The target is a STAS/SEC14 domain-containing protein from Lysobacter.

Target sequence: MDAPKVPFEVTFQLSGKRLRAEISGVHDTWEVMLSRWMDIADEVRRRRPTQLLVVDRMAGNPMAPGDRQRFIAALIGQGLEGVRIAYVEAHDDRIPLAESVEILARERGYAVRVFGNEAAASVWLTYGEE

Starting binder: LSLLREMVRRYREDPRPGLEDEALREARRLLAELREEAERNPGGSEAARAAQRRRERRVYELLAELEAIAAQ

Nothing here is measured in a lab: structures and outcomes alike are computed predictions.

Q: In the starting binder, the initial baseline, Arg57 on helix 3 forms a salt bridge with target Glu99 and rests against Val114 and Phe115. Is the Arg57Glu variant worse at binding?

A: Yes, it is predicted to be far worse, with no reliable bound structure. The charge reversal probably turns attraction to Glu99 into repulsion.

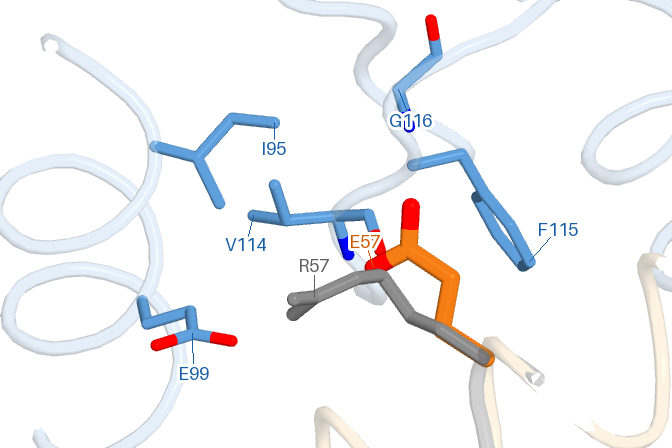
Arg57Glu laid onto the earlier pose near target Glu99, Val114 and Phe115, with the old side chain gray, the new orange and target residues blue. The close-ups each come from a single predicted structure, whose polar contacts are dashed; the discussion ignores those that don't recur across predictions.

Q: Binder Arg49 contacts target Ile103 and pairs with Glu107, Leu63 contacts target Val123, and Glu67 grazes target Val123 and Tyr127. What is the expected outcome of Arg49Ser, Leu63Arg and Glu67Ala together?

A: Binding is likely much impaired, and the binder's placement becomes uncertain. Serine may be too short to cover Ile103, but no mutation is isolated.

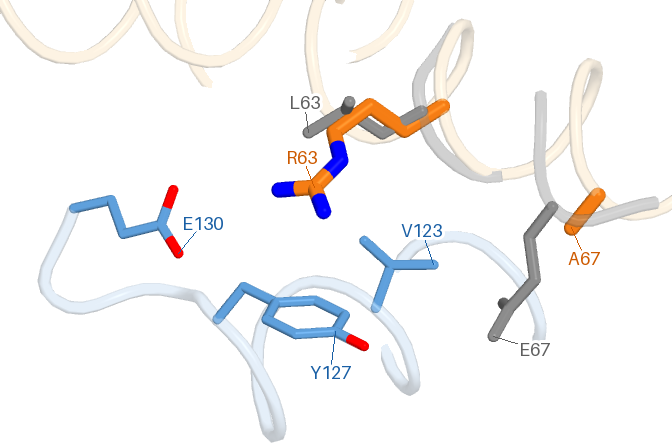
Leu63Arg and Glu67Ala near target Val123 and Tyr127.

Q: Binder Ala50 lightly brushes target Glu99 and Ile103, while Arg57 pairs with target Glu99. How does Ala50Lys with Arg57Ile rate?

A: Very harmful, by prediction, and no dependable pose emerges. Isoleucine cannot form a salt bridge, so losing Arg57 is again a plausible cause.

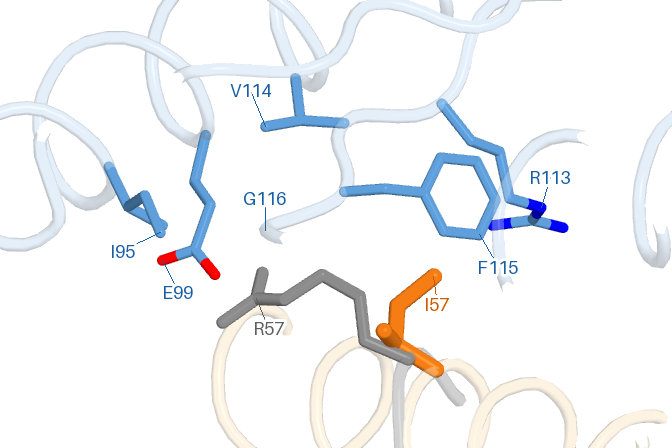
Arg57Ile near target Glu99, Val114 and Phe115.

Q: Binder Arg35 on helix 2 pairs with target Glu129, and Glu46 on helix 3 with target Arg68. Is the Arg35Lys, Glu46Phe variant worse than the baseline?

A: No, it is predicted to be better and becomes the baseline. Lys35 makes no lasting contact, while Phe46 lies against target Ser100 and Ile103. Covering that partly nonpolar patch may be worth more than the two lost salt bridges.

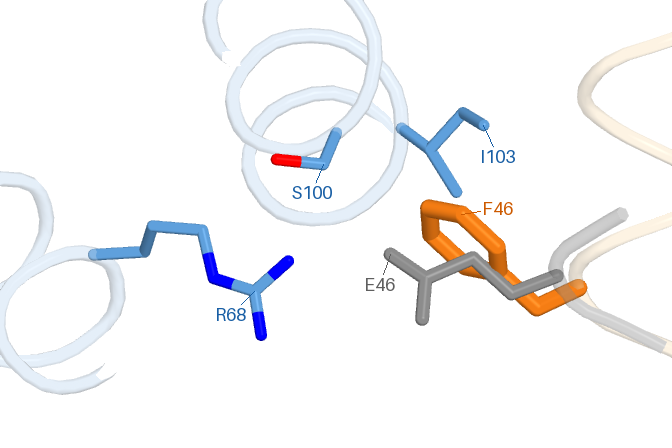
Glu46Phe with target Arg68, Ser100 and Ile103.

Q: Binder Arg53 packs and pairs with target Glu102 but lies near target Arg113. What is expected of Arg53Lys?

A: Binding is likely impaired. Lys53 loses both interactions with Glu102 and sits near target Arg106 and Arg113, apparently keeping the cost of a positive charge without its benefit.

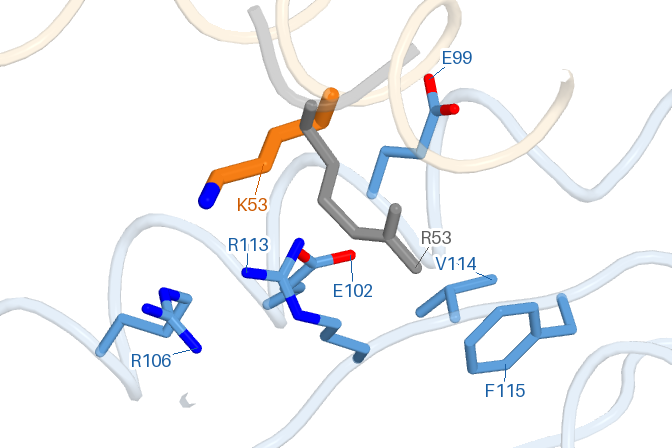
Arg53Lys among target Glu102, Arg106 and Arg113.

Q: Binder Ala50 skims target Glu99 and Ile103, Tyr60 nestles against target Phe115, Val123 and Trp124, and Ala64 touches target Ala119. How do Ala50Tyr, Tyr60Asn and Ala64Trp rate together?

A: Very harmful, most likely, with no credible docked arrangement. Small, polar asparagine seems a poor replacement for a ring among hydrophobic residues, though either bulky addition could contribute.

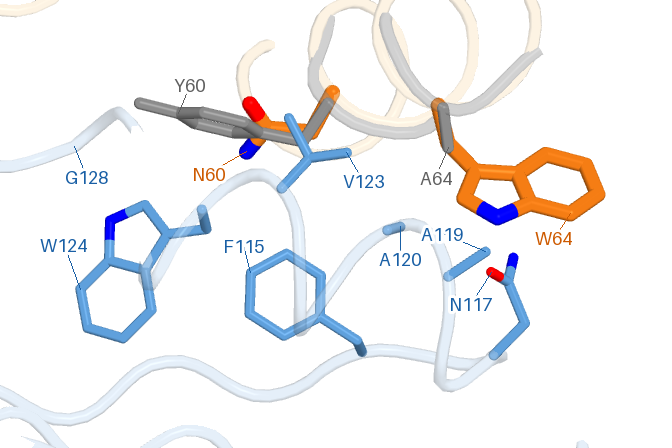
Tyr60Asn and Ala64Trp laid onto the earlier pose near target Phe115, Ala119, Val123 and Trp124.

Q: Binder Ala50 brushes target Glu99 and Ile103, Glu61 grazes target Asn117 and Ala120, and Ala64 touches target Ala119. Is the Ala50Leu, Glu61Asp, Ala64Gln variant worse?

A: Yes, it is predicted to be far worse. Leu50 meets target Glu99, Asp61 hydrogen-bonds to target Asn117, and Gln64 contacts target Ala119 and Ala120. These added contacts do not explain the decline.

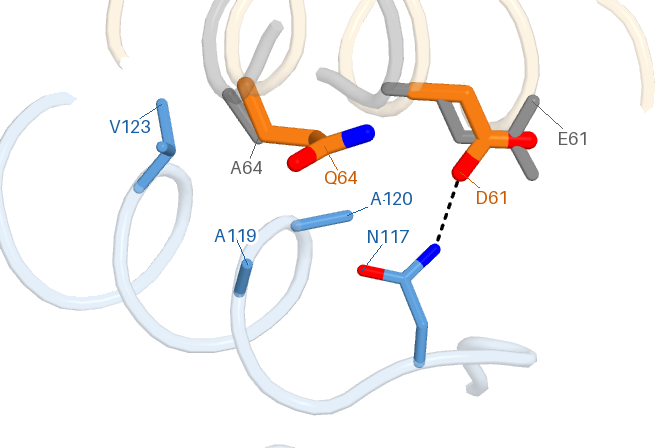
Glu61Asp and Ala64Gln near target Asn117, Ala119 and Ala120.

Q: Binder Ala50 hardly reaches target Glu99 and Ile103, Arg53 pairs with target Glu102 near Arg113, and Glu67 skims target Val123 and Tyr127. What is expected of Ala50Arg, Arg53Val and Glu67Phe?

A: Binding is likely improved, and all three enter the baseline. Arg50 forms a salt bridge with target Glu99 and hydrogen-bonds to the Pro96 backbone. Val53 fits against target Glu102 and Ile103, removing a positive charge near Arg113, while Phe67 covers target Val123 and Tyr127. Each looks chemically suitable, but their contributions cannot be separated.

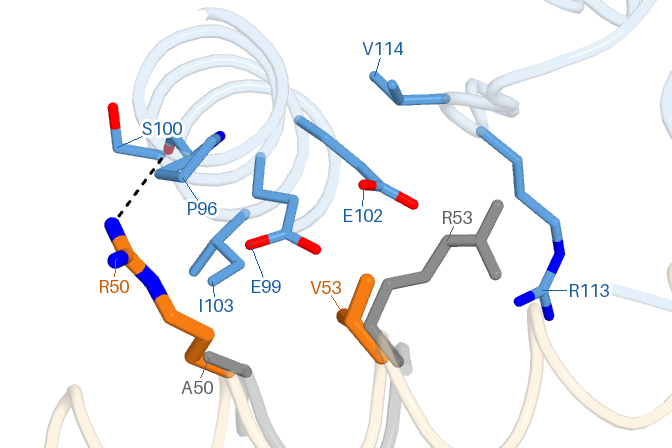
Ala50Arg and Arg53Val with target Pro96, Glu99, Glu102 and Ile103.

Q: Binder Phe46 covers target Ser100 and Ile103, Arg49 contacts target Ile103 and Glu107, and Ala64 touches target Ala119 and Ala120. How do Phe46Met, Arg49Ala and Ala64Ile rate?

A: Very harmful, by prediction. Met46 additionally reaches target Leu104 and Ile64 reaches target Val123, while Ala49 keeps Ile103 but loses the salt bridge. Losing the ring or the long side chain beside Ile103 may matter, as may branching at 64.

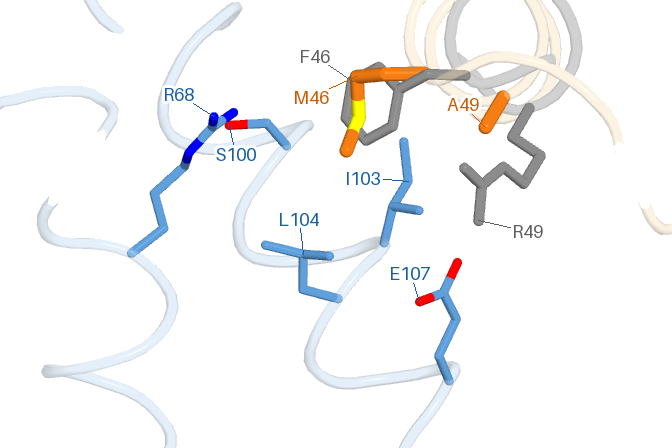
Phe46Met and Arg49Ala near target Ile103, Leu104 and Glu107.

Q: Binder Arg54 packs and pairs with target Glu99, and Ala64 touches target Ala119 and Ala120. Is the Arg54Phe, Ala64Phe variant worse?

A: Yes, it is predicted to be far worse. Phe54 scarcely reaches Glu99, and Phe64 keeps only Ala119. The lost salt bridge is a plausible cause, though a rigid ring at 64 may also fit poorly.

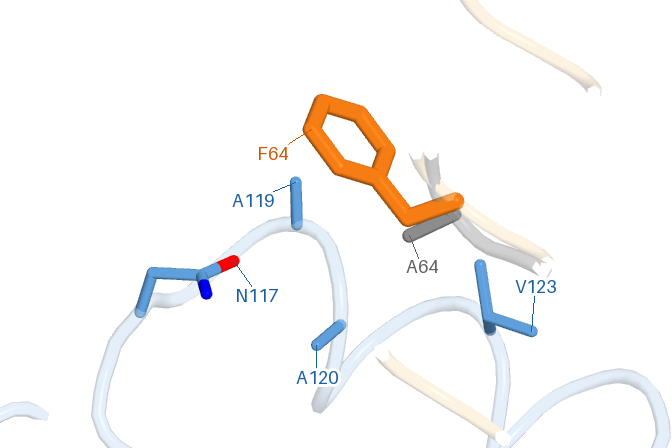
Ala64Phe near target Ala119 and Ala120.

Q: Binder Leu24 on helix 2 now touches target Tyr127, and Leu63 contacts target Val123. What is expected of Leu24Met with Leu63Glu?

A: Binding is likely comparable, so the baseline stays. Met24 loses its hold on Tyr127, suggesting that contact is dispensable. Glu63 still rests on Val123, perhaps through the nonpolar stem of its side chain.

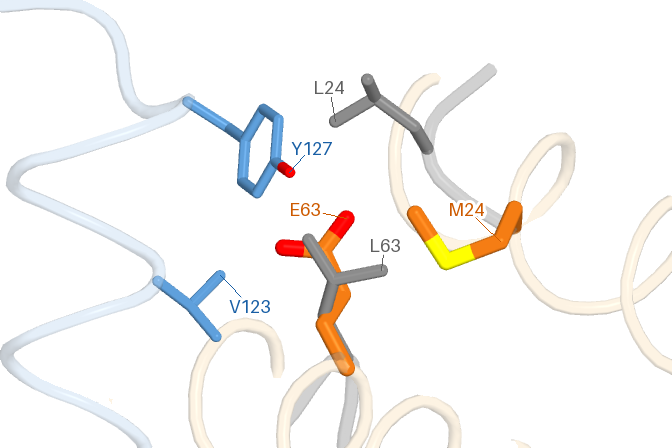
Leu24Met and Leu63Glu near target Val123 and Tyr127.

Q: Binder Ala64 sits against target Ala119 and Ala120. How does Ala64Arg rate?

A: Neutral, most likely, and it is not kept. Arg64 retains both contacts and adds target Val123. Size alone therefore seems unlikely to explain the earlier declines involving this position.

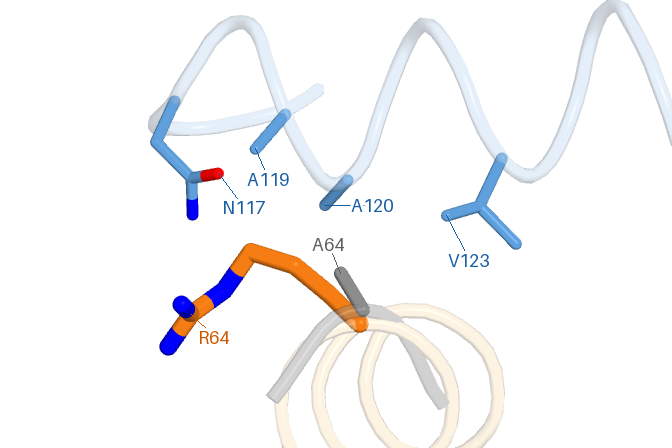
Ala64Arg with target Ala119, Ala120 and Val123.

Q: Binder Leu24 touches target Tyr127, Arg49 contacts target Ile103 and Glu107, and Glu61 grazes target Asn117 and Ala120. Is the Leu24Met, Arg49His, Glu61Lys variant worse?

A: No, it is predicted to be about equivalent, leaving the baseline unchanged. Met24 loses contact, Lys61 remains peripheral, and His49 keeps Ile103 without pairing with Glu107. Bulk at 49 may matter more than charge, although a regained bridge from binder Lys35 to target Glu129 could compensate. Binder Arg50 also loses its bonds to target Pro96 and Glu99.

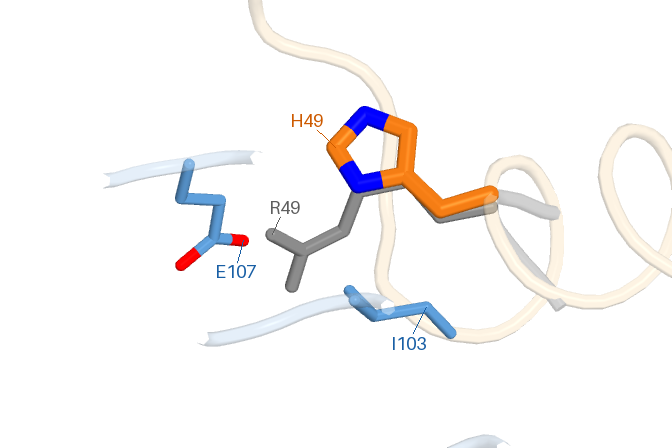
Arg49His beside target Ile103 and Glu107.

Q: Binder Glu20 on helix 2 makes no consistent target contact. What is expected of Glu20Phe?

A: Binding is likely improved, and this becomes the baseline. Phe20 makes no consistent contact either. Binder Tyr60 regains target Val123 and binder Leu24 leaves target Tyr127, but neutral Ala64Arg does the same, so contacts do not explain the gain.

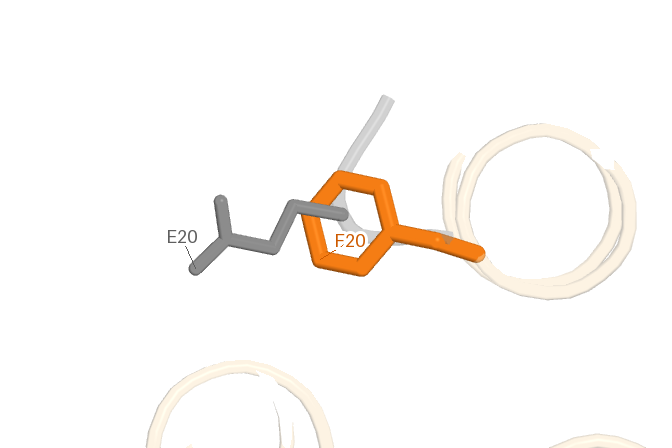
Glu20Phe, with the old binder laid onto the new pose and no target residue close enough to draw.

Q: Binder Arg54 pairs with target Glu99, and Tyr60 contacts target Phe115, Val123, Trp124 and Gly128. How does Arg54Asn with Tyr60Leu rate?

A: Very harmful, most likely. Asn54 offers Glu99 a hydrogen bond in place of the salt bridge, and Leu60 keeps only Phe115 and Trp124. Weaker charge pairing, a less fully covered hydrophobic patch, or both could be responsible.

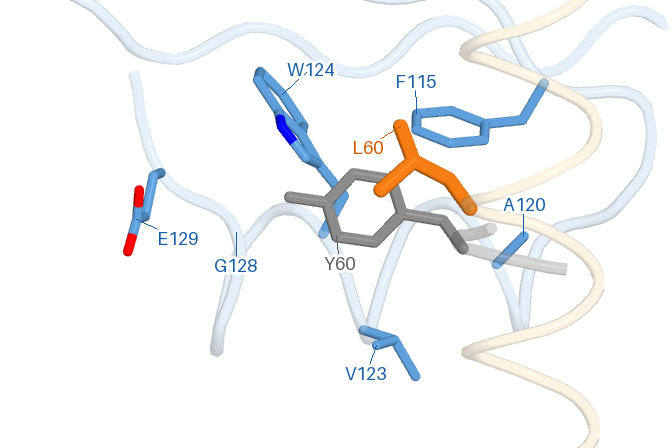
Tyr60Leu near target Phe115, Val123, Trp124 and Gly128.

Q: Binder Arg50 pairs with target Glu99, and Leu63 contacts target Val123. Is the Arg50Gln, Leu63Phe variant worse?

A: Yes, it is predicted to be worse. Gln50 hydrogen-bonds to target Glu99 and the Pro96 backbone and touches Ile103, while Phe63 adds target Tyr127. These gains may not repay the lost positive charge, although the larger side chain at 63 could also be responsible.

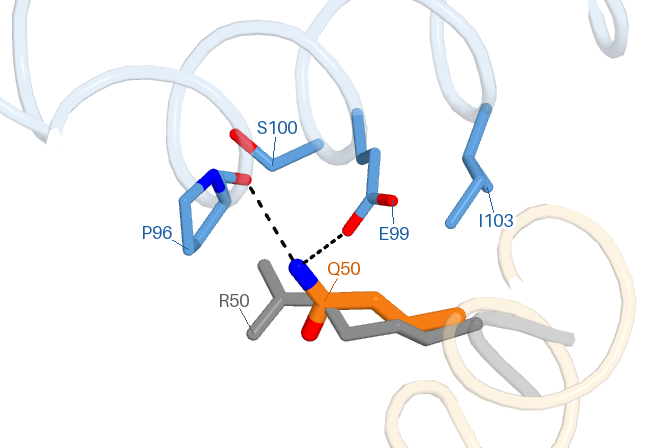
Arg50Gln with target Pro96, Glu99 and Ile103.

The best design carries Glu20Phe, Arg35Lys, Glu46Phe, Ala50Arg, Arg53Val and Glu67Phe. It is predicted to bind far better than the starting binder, with a confidently modelled interface.

Final binder: LSLLREMVRRYREDPRPGLFDEALREARRLLAELKEEAERNPGGSFAARRAQVRRERRVYELLAELFAIAAQ

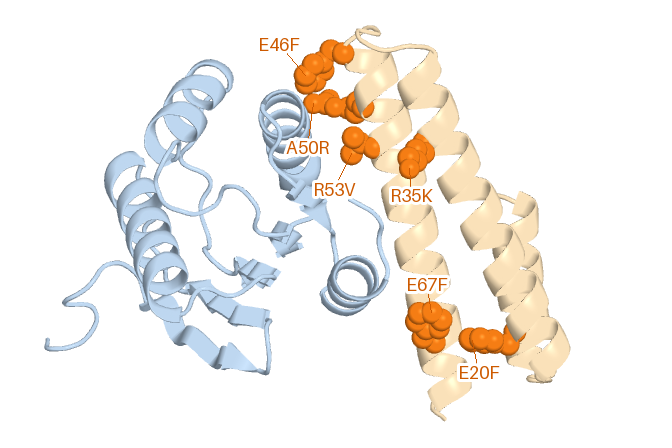
The final complex, with the target pale blue, the binder pale orange and side chains that differ from the start as orange spheres.

The predictions favor an interface carried by binder helix 3, with arginines at 50, 54 and 57 around target Glu99. Only Arg57 is tested alone, and only by charge reversal. They also favor aromatic rings on nonpolar patches: binder Phe46 on target Ile103, Tyr60 against target Phe115, Val123 and Trp124, and Phe67 on target Val123 and Tyr127. Binder position 49 seems to need a sizeable side chain, and 53 accommodates uncharged valine. Position 63 accepts leucine or glutamate, and 64 alanine or arginine. Phe20 is favored for reasons that remain unclear.

The predictions disfavor an acid at 57 and lysine at 53 and, less certainly because the mutations come in groups, replacing Arg54 or shrinking Tyr60. Added contacts alone do not signal an expected gain in binding.